# Fitting a minibinder to a RidA family protein

How can one small protein cover a surface that mixes oily side chains, exposed backbone and charges of both signs? Covering nonpolar patches is generally favorable, but polar groups stripped of water need new partners. This site on a RidA family protein from Alphaproteobacteria poses that problem to a 93-residue minibinder.

Target sequence: MTRSFIPRILKLGETKMTDNSPIIQRHRPEFLHNKPHFTNLIISEAGKQVHLSGLLASTAEGVLVGEGDLAVQMKYIFDNIRETLAIAGATPADVVRQRIFVVDLQLAQRPIIQNAMNEFYGEAGSATSTCIGVQALLTEGAMVEIDVTALTPSLVG

Starting binder: MSKYKNEEEMEAEAIRLLRIAVRYMKKQGQPLDEEYLLNFFARLLRYGLSALGKKPPPFISVKGFEDKDEESEEFQKYLSYLEKGLDVIEEEQ

Modelled complex:
Amino acid sequence: MTRSFIPRILKLGETKMTDNSPIIQRHRPEFLHNKPHFTNLIISEAGKQVHLSGLLASTAEGVLVGEGDLAVQMKYIFDNIRETLAIAGATPADVVRQRIFVVDLQLAQRPIIQNAMNEFYGEAGSATSTCIGVQALLTEGAMVEIDVTALTPSLVG
Amino acid sequence: MSKYKNEEEMEAEAIRLLRIAVRYMKKQGQPLDEEYLLNFFARLLRYGLSALGKKPPPFISVKGFEDKDEESEEFQKYLSYLEKGLDVIEEEQ
């Protein structure tokens, strides 16, 4: 068993280092305000573009999860984002753009929002980001909607 | 703070995400491309290690592999991760 792996793994390391990976440059120019939880500028070339629709904290059946609880809703959404990205062969480290829309956003909610982002991205890197308050979302009880765009290697290995 | 408490939790999540990708390919009628899926799994492991605040290894680097001691504990650990990824792929075939 183990011996049949080694040649295949080594061959994969030798032959699949090429070509279809996106070029992603993250920049934090000193003339812009900088914080660790977002990146001011991402310059990218090539790769597969992965676009997610805005997600709510709703089950596949449309049932709201975490009513009245922003932290629970954000965790549920980010967990679904991670699974949706996996379908496209993307990881949270491949996300280059996120948008967060919070119903009646209060500045006191900043630690909840930052914690949810930190749990999702970890130390893998941060995306360009917009986080704003909105009057309402199109589902009753939804407190937050999140979408992302990612760039990842193309399938043709 | 990291999403994961330790490498065991990180590995479990990486395997879960790999299985999601594999099952989606099957549902779409696509043949399971082992090279693509192992590359994806390697990137999941890199993300997971980085999220733990650890320096991720160059799993895909051919030249890095040639310079490493095959008997090293670190090398064997990463081989075991990749073996588990291949087990998942084969299980689903």

All structures and effects on binding here are computed, and none is measured in a laboratory. Each round makes replacements in the binder's baseline, the best design so far.

## The amino terminus and helices 1 and 2

Problem: Binder Met1 only grazes target Asn118 and Glu119. What does M1F do?

Solution: Predicted affinity holds level, and the baseline stays. Phe1 merely brushes the same residues and Asn115, so its ring apparently finds little to cover.

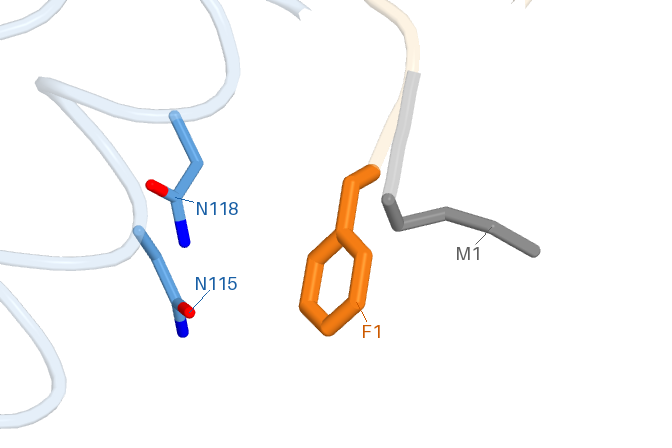
M1F near target Asn115 and Asn118, with the old side chain gray, the new one orange and target residues blue. Throughout, dashed lines are the polar contacts of just the one model drawn; the text counts only contacts that most of the models share.

Problem: Leu17, in binder helix 1, rests against target Arg82, Glu83 and Ala86. How does L17V fare?

Solution: The variant is expected to be a weaker binder and is dropped. It yields no reliable pose to inspect, but valine is shorter and less suited to helices, and either could matter.

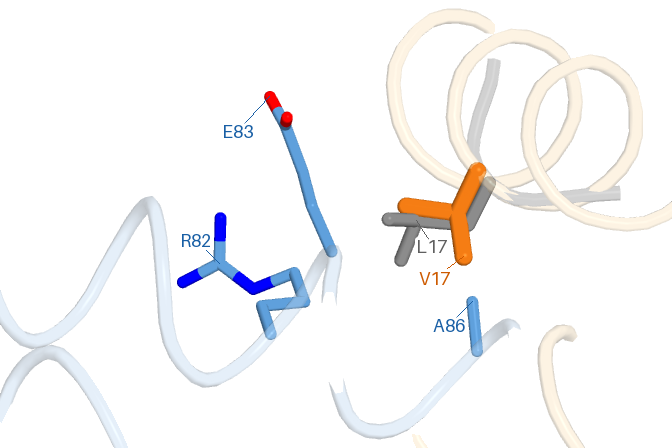
L17V with target Arg82, Glu83 and Ala86.

Problem: In binder helix 2, Glu35 lies against target Lys16, while Ala51 skims Gly122 and Glu123. What follows from E35R with A51V?

Solution: Predicted affinity rises, and both enter the baseline. Arg35 packs against target Leu12 and Thr15 and hydrogen-bonds to the Leu12 backbone, while Val51 makes only glancing contact. Binder Lys3 also gains a salt bridge to target Asp79. Arginine's reach and hydrogen-bond donors may help, but neither replacement is tested alone.

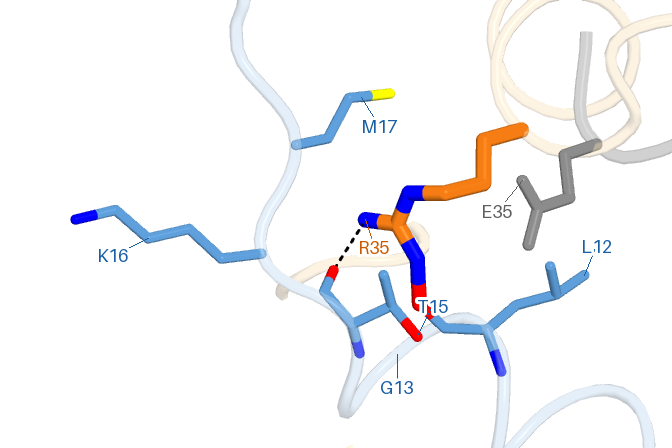
E35R with target Leu12, Thr15 and Lys16.

Problem: Binder Ser2 has no steady contact, and Leu44 leans on target Thr91. What about S2Q with L44E?

Solution: The modelled interaction gets much weaker, and the pair is discarded. Gln2 finds no partner. Glu44 still meets Thr91 and forms a salt bridge with target Arg82, while the Lys3 bridge disappears. Perhaps partly burying a charge costs more than the new bridge repays, though Gln2 could share the blame.

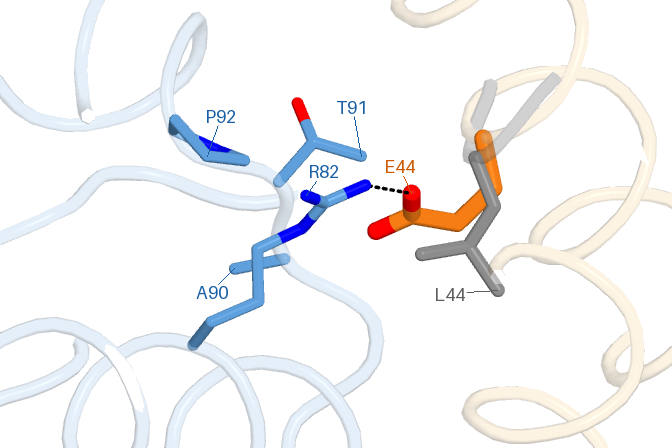
L44E with target Arg82, Ala90, Thr91 and Pro92.

## The loops and the edges of the helices

Problem: Binder Glu66, in a loop, has no lasting target contact. Does E66M change anything?

Solution: Predicted affinity is essentially unchanged, so Glu66 stays. Met66 reaches target Leu10, but neighboring binder Phe65 loses Ile9, possibly trading one nonpolar contact for another.

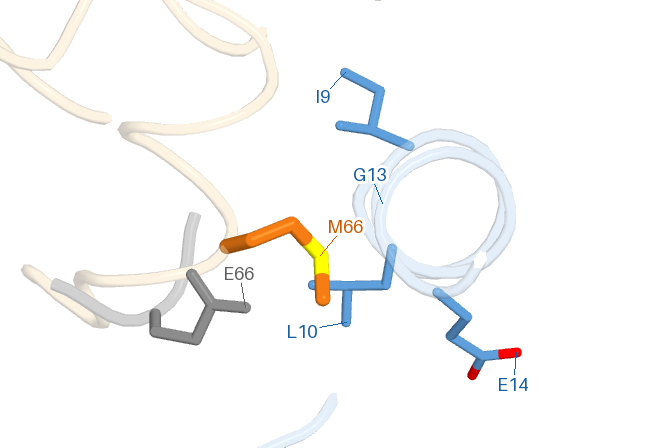
E66M with target Ile9, Leu10, Gly13 and Glu14.

Problem: Binder Met1 now just skims target Glu119. What happens with M1V?

Solution: The variant ties with the baseline and is set aside. Val1 grazes target Asn115 and Glu119. With three side chains faring alike, this position seems to contribute little.

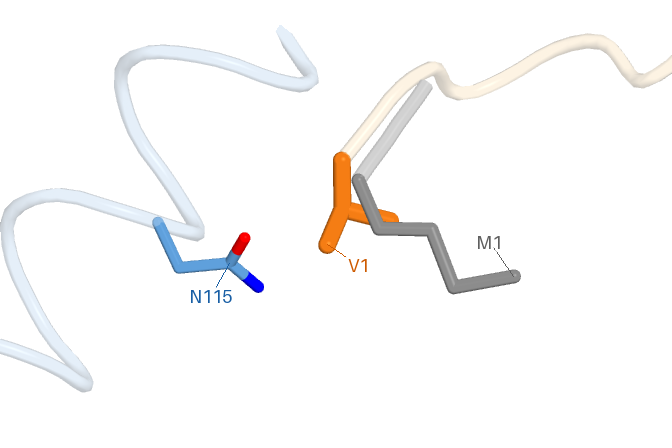
M1V near target Asn115.

Problem: Binder Glu13 lightly touches target Arg82, and Arg35 contacts Leu12 and Thr15, hydrogen-bonding to the former's backbone. What do E13N and R35E do together?

Solution: Predicted affinity falls sharply, and neither is kept. No trustworthy pose emerges. Losing a negative charge near Arg82 or losing Arg35's contacts could hurt, but the starting design docks with Glu35, so that residue alone is an incomplete explanation.

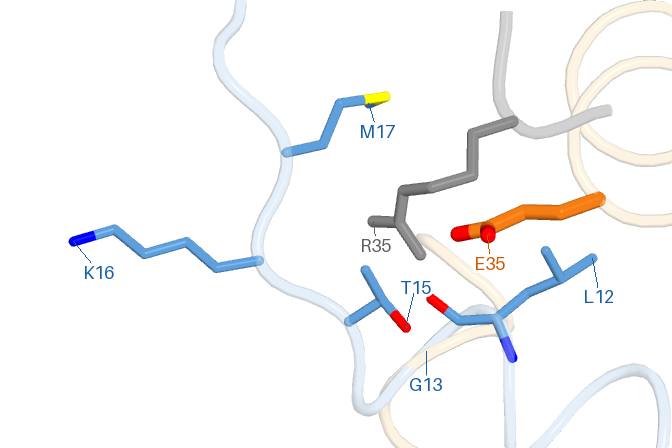
R35E, with the variant laid onto the earlier design's pose, near target Leu12, Thr15 and Lys16.

Problem: Binder Ala21 barely reaches target Ala86, and Val62 barely reaches Gly13. How do A21R and V62H compare with the baseline?

Solution: The modelled interaction gets stronger, and both are carried forward. Arg21 hydrogen-bonds to the backbone of target Ile87 and covers Ala88 and Gly89, despite the like charge of Lys48 nearby. Binder Ile20 gains packing on target Ala86 and Ile87, while His62 has no steady partner. Fuller coverage of this helix end is a plausible cause, although the replacements are not separated.

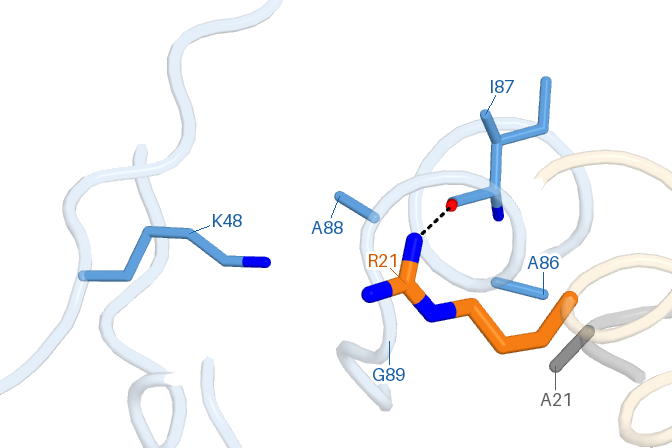
A21R with target Lys48, Ile87, Ala88 and Gly89.

Problem: Binder Arg21 has those contacts from target Ile87 to Gly89, whereas Ala42 has none that persist. What comes of R21H with A42M?

Solution: The pair is about equal by the score and is not adopted. His21 keeps the packing and hydrogen-bonds to the backbones of target Ile87 and Gly89; Met42 finds no partner. Backbone bonding and coverage may matter more here than positive charge.

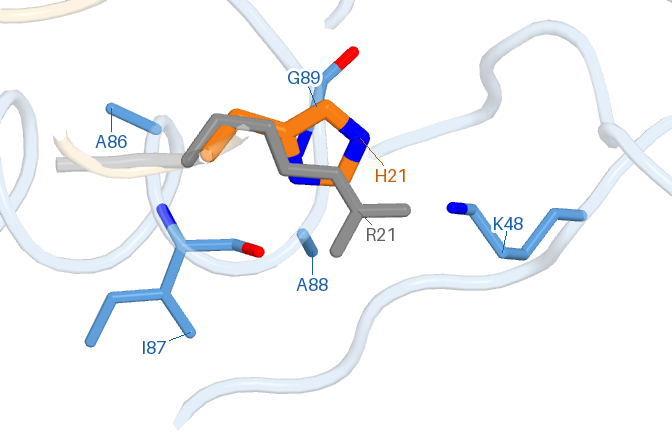
R21H with target Lys48, Ile87, Ala88 and Gly89.

Problem: Ser61, in a binder loop, makes no steady contact. What does S61I bring?

Solution: Predicted affinity hardly moves, and serine stays. Ile61 only brushes target Gly13, probably too little contact to reward a nonpolar side chain.

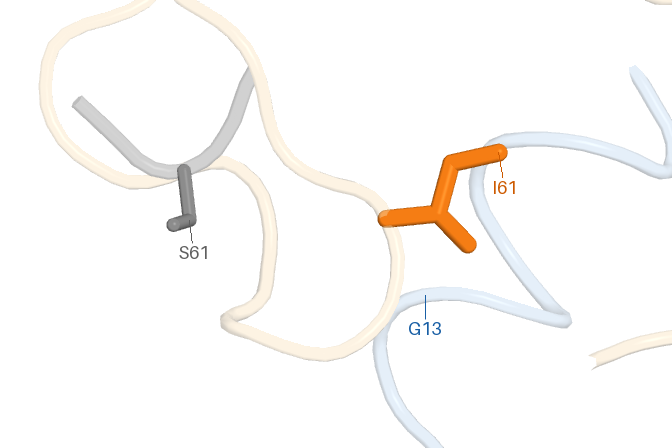
S61I near target Gly13, with the old binder laid onto the new pose.

## Around target Arg82 and the binder loops

Problem: Binder Ser2 grazes target Glu119. Tyr47 packs against target Pro92 and hydrogen-bonds to Arg82 and the Phe120 backbone. What is the effect of S2K with Y47F?

Solution: This design is expected to be a weaker binder and is dropped. Phe47 packs against target Pro92, Ala93, Tyr121 and Ala124 but makes neither hydrogen bond, and Lys2 has no steady contact. The missing hydroxyl is the likely cause, though Lys2 cannot be excluded.

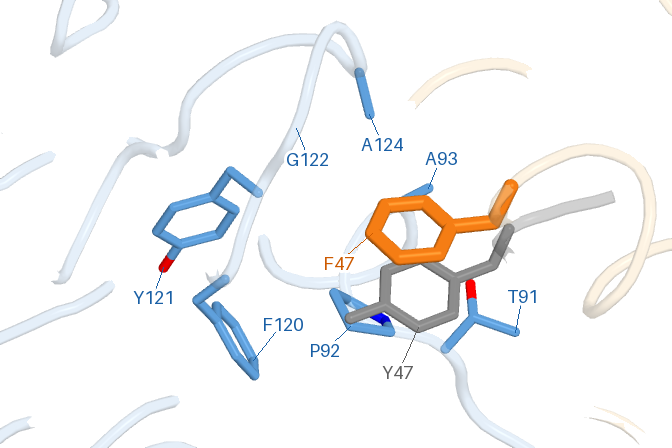
Y47F with target Pro92, Ala93, Phe120, Tyr121 and Ala124.

Problem: Binder Gly53 skims target Glu123, and Ile60 holds no steady contact. What about G53Y with I60H?

Solution: The modelled interaction is about as strong as before, and the baseline stands. Neither ring settles on the target, which may be why the added bulk achieves little.

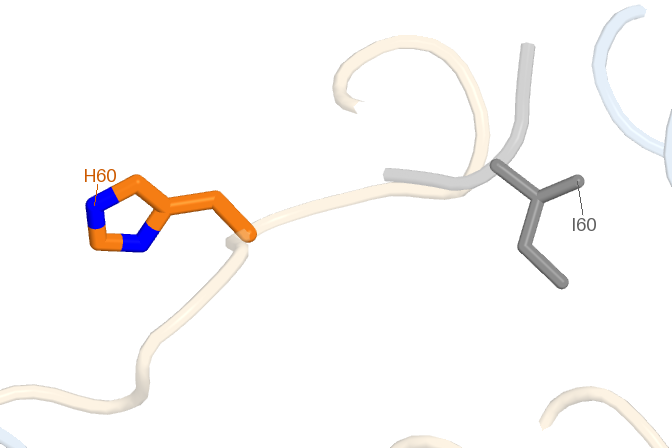
I60H, with the old binder laid onto the new pose and no target residue close enough to draw.

Problem: Binder Lys3 bridges to target Asp79, packs against Arg82 and lies near positive Lys75. Phe59 grazes target Met17. How do K3R and F59L fare?

Solution: Predicted affinity stays level, and neither is retained. Arg3 reproduces lysine's contacts, while Leu59 gives up only a faint touch. Either positive side chain seems to serve.

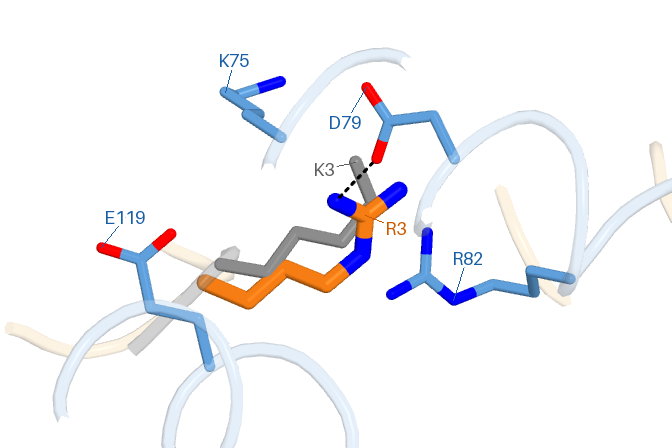
K3R with target Lys75, Asp79 and Arg82.

Problem: Binder Glu13 still only brushes target Arg82. What does the shorter acid in E13D do?

Solution: The result is a draw by the score, so Glu13 remains. Asp13 forms a salt bridge with Arg82, but binder Tyr47 loses its hydrogen bond to that arginine and binder Arg16 now sits near its like charge. These changes may cancel.

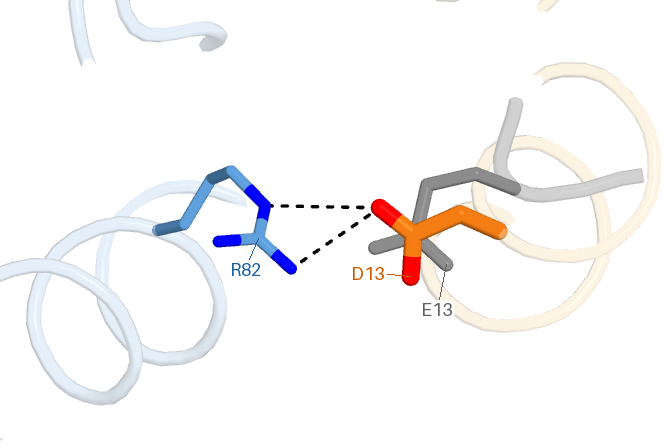
E13D with target Arg82.

## The target's amino-terminal segment and Leu155

Problem: Asp67, in a binder loop, has no regular target partner. What follows from D67G?

Solution: Predicted affinity rises, and Gly67 joins the baseline. It scarcely touches target Leu10, so its own contacts do not explain the gain. Binder Phe65 regains target Ile9 and Asp33 meets Leu155, so glycine's flexibility may let the binder settle differently.

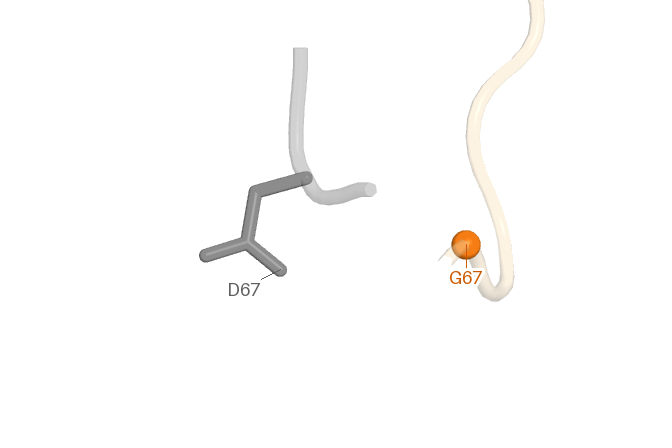
D67G, with the old binder laid onto the new pose and no target residue close enough to draw.

Problem: Binder Tyr36 rests on target Leu155, and Leu79, in helix 3, on Pro7 and Ile9. What do Y36V and L79V do?

Solution: The variant is inferior by the score and is not kept. Val36 still meets Leu155, but Val79 loses Pro7 and barely reaches Ile9. Binder Glu83 also loses its salt bridge to target Arg8. Reduced packing or valine's poorer fit in helices could be responsible, at either position.

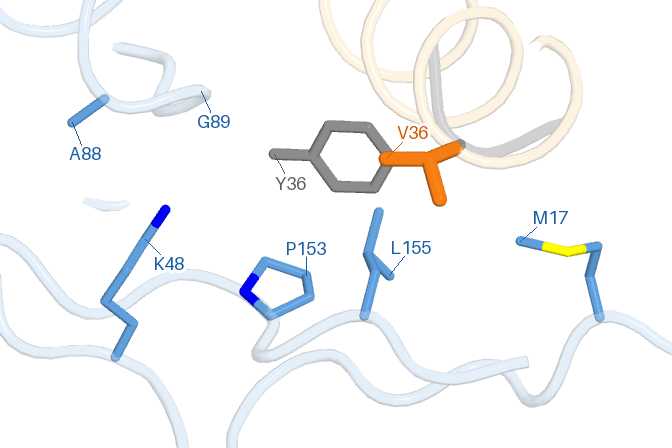
Y36V with target Met17, Lys48, Pro153 and Leu155.

## The whole interface

The best design carries A21R, E35R, A51V, V62H and D67G. It is expected to be a much stronger binder than the starting design, and its interface is predicted with confidence.

Final binder: MSKYKNEEEMEAEAIRLLRIRVRYMKKQGQPLDERYLLNFFARLLRYGLSVLGKKPPPFISHKGFEGKDEESEEFQKYLSYLEKGLDVIEEEQ

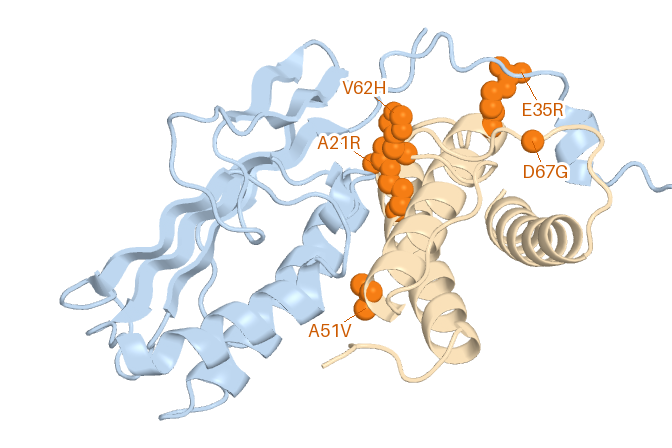
The final complex, with the target pale blue, the binder pale orange and side chains that differ from the start as orange spheres.

What does this target want? The predictions favor nonpolar coverage of its Arg82 to Thr91 stretch by binder Leu17, Ile20, Tyr24, Phe40 and Leu44. Binder Leu38, Phe65, Leu79, Leu82 and Leu86 gather around target Ile9, and Tyr36 covers Leu155. Many of these positions are untested by replacement.

They also favor hydrogen-bond donors facing exposed target backbone: arginine or histidine at binder position 21, tyrosine at 47, and the untested Arg43, which also bridges to target Asp94. A positive residue at 3 pairs with target Asp79, while binder Glu83, Asp87 and Glu90 pair with target Arg8. Glycine is favored at 67. Arg35 arrives in a favorable pair but has no steady contact in the final model.

The predictions argue against valine at 17 and, less certainly because these changes come in pairs, against an acid at 44, removing the hydroxyl at 47, shrinking 36 and 79, or combining Asn13 with Glu35. Extra bulk at the loose terminus or on loops that miss the target brings no predicted gain.